Student: What surface does the binder cover on this target, a DUF3887 domain-containing protein from Alphaproteobacteria?

Tutor: A patch of strands and adjoining loops, together with a stretch near the N-terminus. Every structure and binding verdict here comes from computation, not experiment.

Student: The target sequence is: MKLTPLALTLLALPAASFALDMKAAEASVDADIKAKLTPSIIEAIKAQNTAHASLDAAGIKKLDDQWKSEVTSASKPLINKVLGNPVSTELKKIQQSSGGKYIEIFVTDNKGLNVGQTGLTSDYWQGDEAKFTKVFPTPGTHSEAPEFDESAQAFVGEVDGTILDAGKAIGTYTVKVNAE

The starting design, a 64-residue minibinder, is: QVVFSDEELLAMMMFLFRLFKAARASGSAAGRRAAKVILARMRAIQSQLNRQRRRRRGRKRRRR

Co-folded model of the target and the binder:
Amino acid sequence: MKLTPLALTLLALPAASFALDMKAAEASVDADIKAKLTPSIIEAIKAQNTAHASLDAAGIKKLDDQWKSEVTSASKPLINKVLGNPVSTELKKIQQSSGGKYIEIFVTDNKGLNVGQTGLTSDYWQGDEAKFTKVFPTPGTHSEAPEFDESAQAFVGEVDGTILDAGKAIGTYTVKVNAE
Amino acid sequence: QVVFSDEELLAMMMFLFRLFKAARASGSAAGRRAAKVILARMRAIQSQLNRQRRRRRGRKRRRR
């Protein structure tokens, strides 16, 4: 049997390492994002918290199912509403000013529903994922080791954190960071 | 049958990605052909990583 490129690559590999130190990235991303969350972003998150105050698990599932259906549909009313909103516009400015460091940014409300985002996500609801549950409602940061993102053609790490307003947890952010 | 760890699969991905970038940077037809082959191998490794991660994490797929 011929040796495959994969087998040859494994035999030649040095010890694995990423340029991105995820512990340091948590601190630096958290400081940077919190400095760039404008009052308009904070107020938009709080407005969505109020609008969704009565939303229960079934309502969340309905919205999340609608989003997932729209991902593969020509008609995308919920996705377009979110991607086109002022929060998403501000997050795109933050991403664009990062010099290629931030591959993706999104923020959620206090139920883990996306408020704004720089690109399409597979889900609308993040509330059952570590990116939300590790950082809400208890303030903190969380990260995940780099993995290859084919659409970005980059290795990306993930940093998640709590968004606070006057010490109160109002939602979360997630940032995908170029690990090279 | 050898089963690679997540860390070993990531090391292979990191190495292949460096080769992929070099192949694309060449600007040649041979380089573009090599980049296509390398990307196919990276996709296969990512599929294996996804399978290993799903088994450890249970029912829910990893989300972006």
């Amino acid at each position: 049997m011929k040796l495959t490129p994969l087998a040859l690559t494994l035999l030649a590999l040095p010890a694995a390492s990423f340029a991105l130190d995820m512990k340091a990235a948590e601190a630096s991303v958290d400081a940077d994002i919190k400095a760039k969350l404008t009052p308009s972003i904070i107020e938009a998150i709080k407005a969505q918290n109020t609008a969704h105050a009565s939303l229960d698990a079934a309502g969340i599932k309905k919205l999340d199912d609608q989003w997932k259906s729209e991902v593969t549909s020509a008609s995308k009313p919920l996705i377009n509403k979110v991607l086109g909103n002022p929060v998403s516009t501000e997050l795109k400015k933050i991403q664009q000013s990062s010099g290629g460091k931030y591959i993706e940014i999104f923020v959620t409300d206090n139920k883990g529903l996306n408020v704004g985002q720089t690109g399409l996500t597979s889900d609308y609801w993040q509330g059952d994922e570590a990116k939300f549950t590790k950082v809400f409602p208890t303030p903190g940061t969380h990260s995940e080791a780099p993995e290859f993102d084919e659409s970005a053609q980059a290795f990306v790490g993930e940093v998640d954190g709590t968004i606070l307003d006057a010490g109160k947890a109002i939602g979360t952010y997630t940032v995908k960071v170029n690990a090279e | 049958q050898v089963v690679f760890s997540d860390e070993e699969l990531l090391a292979m991905m990191m190495f292949l990605f460096r080769l992929f970038k070099a192949a694309r940077a060449s600007g040649s037809a041979a380089g573009r052909r090599a980049a296509k082959v390398i990307l196919a191998r990276m996709r296969a490794i990512q599929s294996q990583l996804n399978r290993q991660r799903r088994r450890r994490r249970g029912r829910k797929r990893r989300r972006r």

Does the Q46N variant match, exceed or fall short of the starting design's binding?

Tutor: It exceeds it, by prediction. The start has no reliable pose, whereas the variant settles with N46, in the binder's second helix, grazing target F148 and E150. The shorter amide may fit better, though such light contact explains little. This becomes the template, the best design so far, on which new mutations are made.

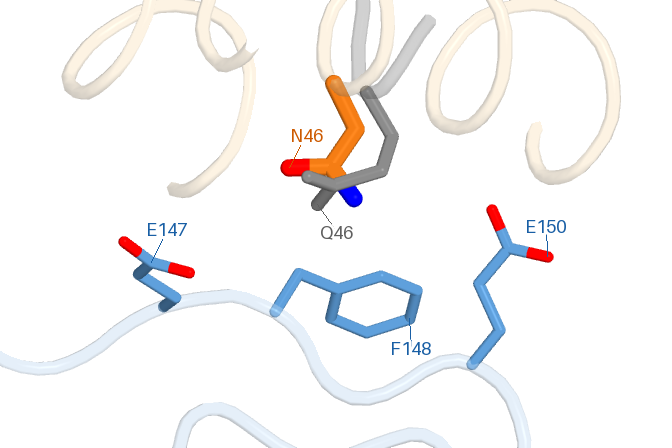
Q46N near target E147, F148 and E150, with the old side chain gray, the new one orange and target residues blue. In every panel, a dashed line is a polar contact in that particular model; a bond that most other predictions lack is treated as absent in the text.

Student: Is the F20Y+R61H variant predicted to bind more strongly?

Tutor: No, more weakly. In the first helix, F20 rests against target Q153, which Y20 only brushes. The tail's R61 grazes target E129, while H61 finds no steady partner. The binder shifts, and its L39 and R43 leave target F148 and E150. Either mutation could be responsible.

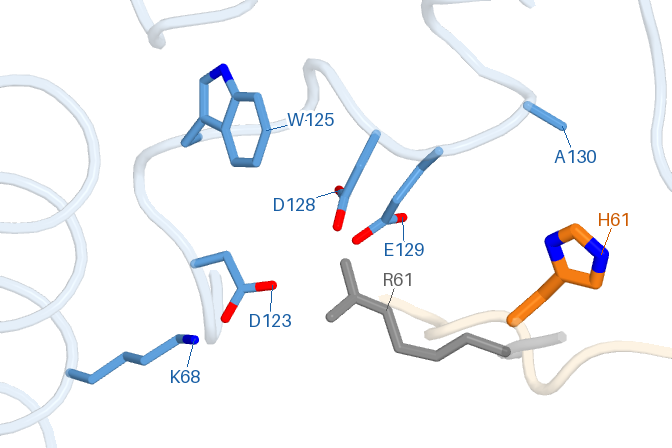
R61H near target K68, D123, W125, D128, E129 and A130.

Student: Would you expect L16N+R24Q to loosen the binder's hold?

Tutor: Yes, the predicted hold loosens greatly, leaving no dependable pose. In the template, binder R24 hydrogen-bonds to target Q153, and L16 has no steady target contact. Losing that bond may hurt, as may asparagine's poor helix-forming tendency.

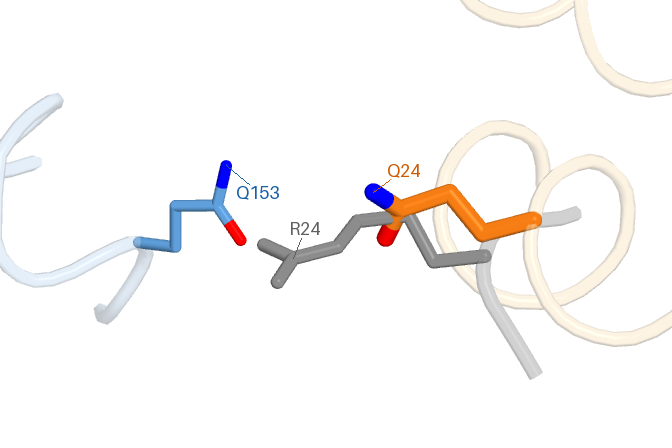
R24Q beside target Q153.

Student: What does L9Y+R24Q do to affinity?

Tutor: It lowers the predicted affinity. Binder Y9 lies against target M1 more fully than leucine does, but the shorter Q24 merely grazes target Q153, and binder K21 loses its salt bridge to target E180. R24Q is suspect, although neither variant carrying it isolates it.

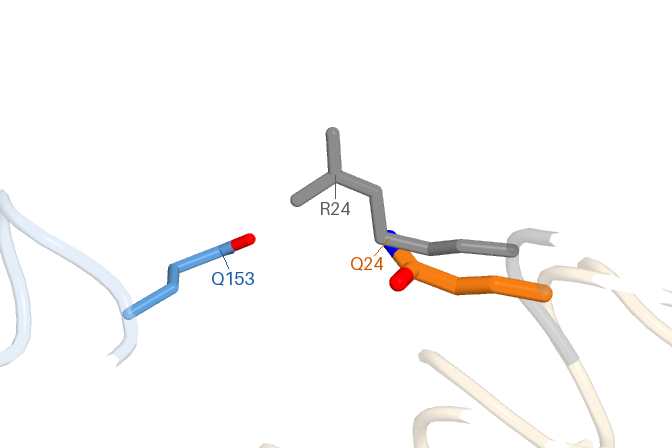
R24Q with target Q153.

Student: Which way does binding move with F15Y+M42Y?

Tutor: Downward, in the model. Binder position 15 trades target L10 and L13 for F18. Position 42 leaves target F148 to lie against P146 and F155, hydrogen-bonding to the P146 backbone. Binder M13 also loses target F148 and F155, so the new bond may not repay the disturbed hydrophobic packing.

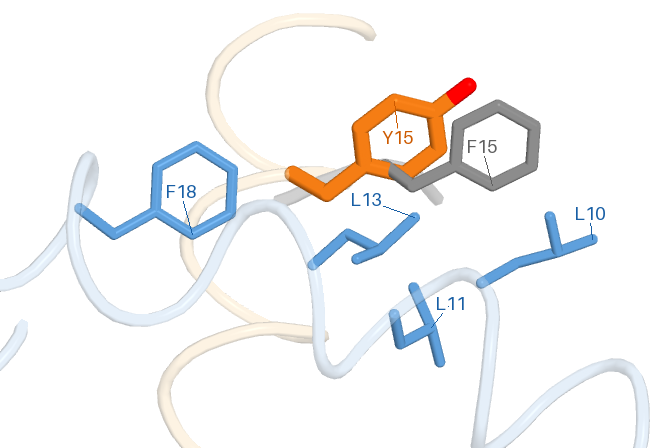
F15Y among target L10, L11, L13 and F18.

Student: Is L10P enhancing, neutral or detrimental?

Tutor: Detrimental to computed affinity. Binder L10 nestles against target F18 and F155, while proline makes no steady contact. Proline also lacks the backbone hydrogen a helix uses, so it may distort the first helix. The shifted pose gains polar contacts, including binder R57 with target E144, apparently without compensating.

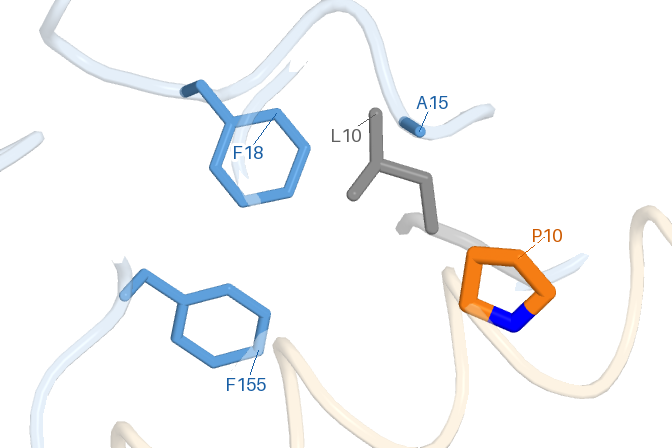
L10P near target A15, F18 and F155.

Student: How does L10A+F15V compare with the template's binding?

Tutor: It is predicted to fall short, with no trustworthy pose. Both mutations shrink hydrophobic side chains: binder L10 covers target F18 and F155, and binder F15 covers target L10 and L13. Trimming both plausibly removes too much contact.

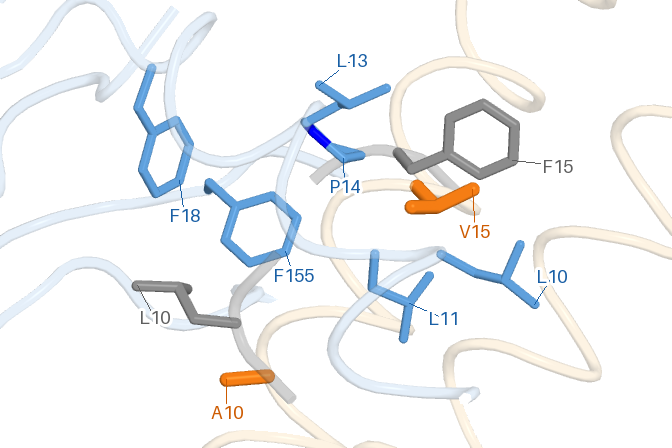
L10A+F15V with target L10, L11, L13, P14, F18 and F155.

Student: Should M13S+R62K bind more strongly?

Tutor: Yes, it appears to in the model. Binder M13 touches target F148 and F155, while S13 keeps only F155. Tail position 62 has no steady partner either way. As the pose shifts, binder L10 reaches target P146 and binder R18 meets target F18. A small residue at 13 may let the helix reseat, but the pair is not separated. Both mutations join the template.

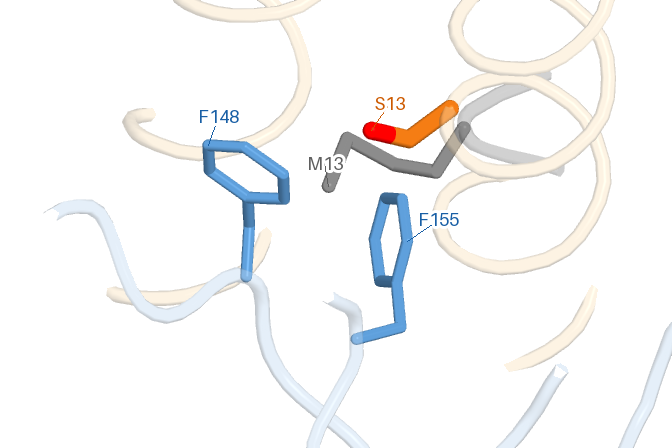
M13S beside target F148 and F155.

Student: Would M14F loosen the hold?

Tutor: Yes, sharply, the prediction says. Binder position 14 contacts target F18 and F155 with either side chain, but binder L10 slides off target P146 and F155 toward E147. The rigid ring seems to displace the helix in this template.

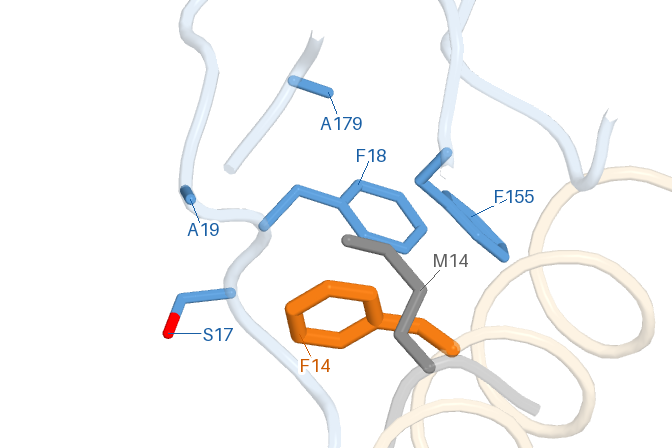
M14F among target S17, F18, A19, F155 and A179.

Student: What does M14F+R64Q do to affinity?

Tutor: It lowers the computed affinity greatly. Binder F14 again keeps methionine's partners, and binder L10 makes the same move. Q64, at the tail's tip, skims target S122 and D123 where arginine has no steady contact. M14F alone is enough for a drop like this.

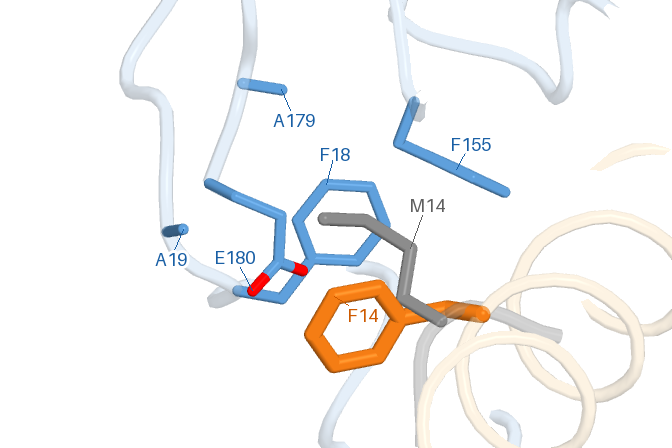
M14F near target F18, A19, F155, A179 and E180.

Student: In which direction does A11T+R18G take binding?

Tutor: Steeply downward, by prediction, with no reliable pose left. In the template, binder A11 sits against target A15 and binder R18 against target F18. Branched threonine may crowd the first contact, glycine removes the second side chain, and both favor a helix less than the residues they replace.

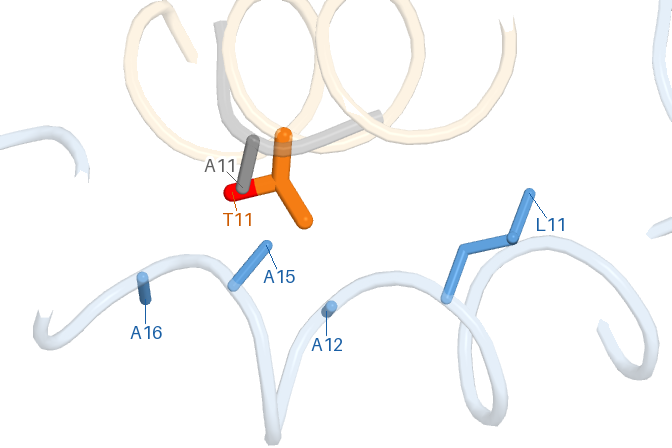
A11T near target L11, A12, A15 and A16.

Student: How would you classify L10S+F20W?

Tutor: As enhancing predicted affinity. Binder S10 gives up leucine's contact with target F155, stays against P146 and hydrogen-bonds to its backbone. Binder F20 has no steady contact in this template, whereas the larger W20 spans target F148 and Q153. Binder F17 and L39 also gain target A154 and F148, respectively. Either mutation could help, and both enter the template.

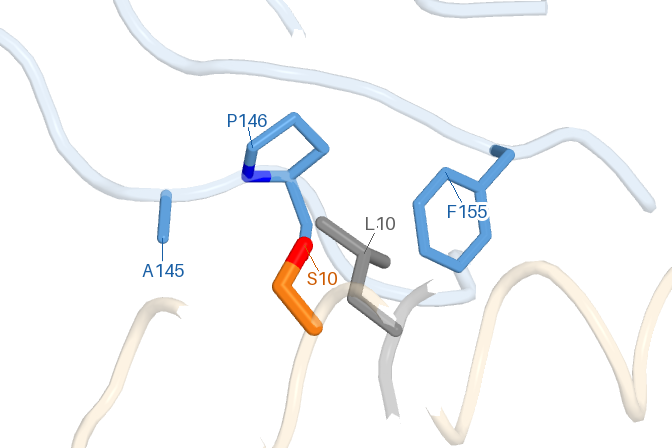
L10S beside target A145, P146 and F155.

Student: Does S10V+R24K retain the template's binding?

Tutor: It falls far short in the prediction. Binder V10 touches target P146 and F155 but has no hydroxyl for the backbone hydrogen bond. Position 24 only brushes target Q153, as arginine or lysine. That points toward the lost bond, without isolating it.

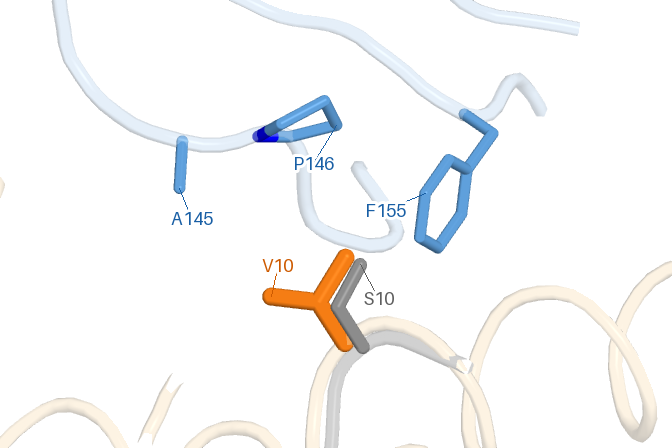
S10V near target A145, P146 and F155, with the old binder laid onto the new pose.

Student: Is M14F+S47R predicted to bind more strongly?

Tutor: Yes, it is. Binder M14 now touches only target F155, while F14 reaches F18, A19, F155 and E180. Position 47, in the second helix, has no steady contact before or after. Perhaps the ring fits now that S10 and W20 have reseated the binder, though S47R may contribute indirectly. The template takes both.

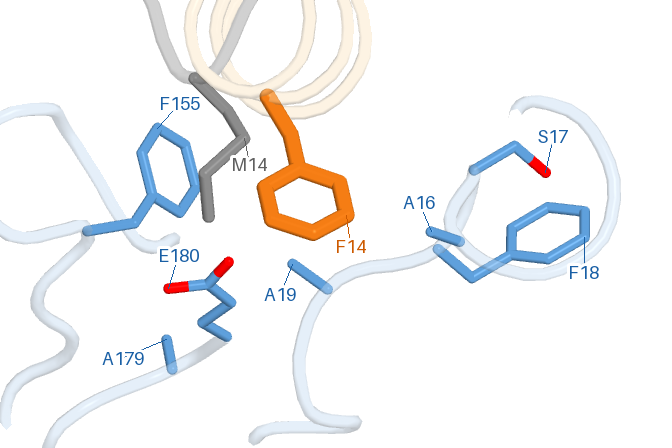
M14F among target A16, S17, F18, A19, F155, A179 and E180.

Student: Would you expect F14I+L49G to loosen the hold?

Tutor: Yes, the modelled hold is much looser. Binder I14 loses target A19 but keeps the ring's other partners. G49 loses leucine's light touch on target E147 and may destabilize the second helix. Nearby, binder R53 loses its salt bridge to target E144 and its hydrogen bond to the A145 backbone. Blame cannot be pinned on one mutation.

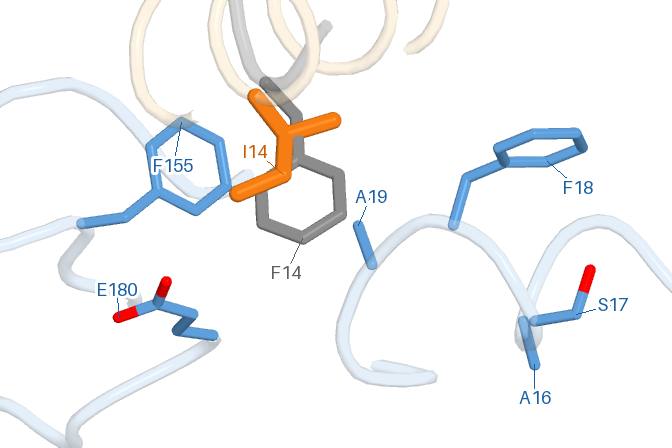
F14I among target A16, S17, F18, A19, F155 and E180.

Student: Which design is best overall?

Tutor: The one carrying L10S+M13S+M14F+F20W+Q46N+S47R+R62K, predicted to bind far better than the start, with a confidently modelled interface.

Its sequence is: QVVFSDEELSAMSFFLFRLWKAARASGSAAGRRAAKVILARMRAINRQLNRQRRRRRGRKRKRR

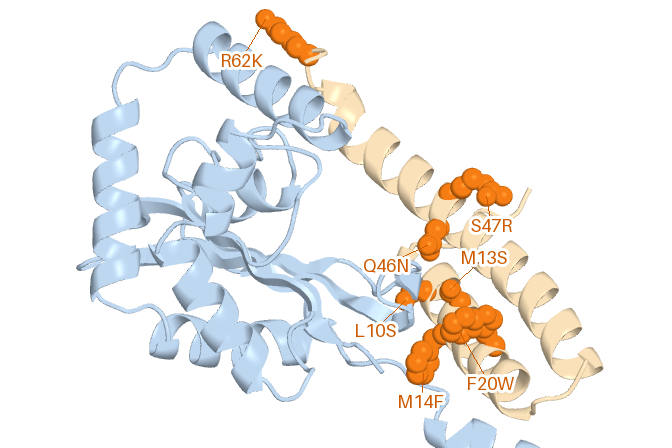
The whole final complex, with the target pale blue, the binder pale orange and side chains differing from the start as orange spheres.

Student: What does this target want from a binder?

Tutor: The predictions favor hydrophobic cover for target F148 and F155. Binder F14 and F17 lie on F155 beside a small S13, while F17, W20, L39 and M42 gather around F148.

Around that core, they favor small polar side chains that reach the target's backbone: binder S10 to P146 and N46 to F148. Positive side chains meet the acidic rim, with binder K21 pairing with target E180, R43 with E150, and R53 with E144 and E147. Binder D6 sits near the like-charged target E144, a possible liability that remains untested.

They argue against proline at binder position 10 and, less directly, against glycine in the helices or valine in place of S10. Bulk at position 14 depends on its setting: phenylalanine is favored only in the design that also carries S10, W20 and R47.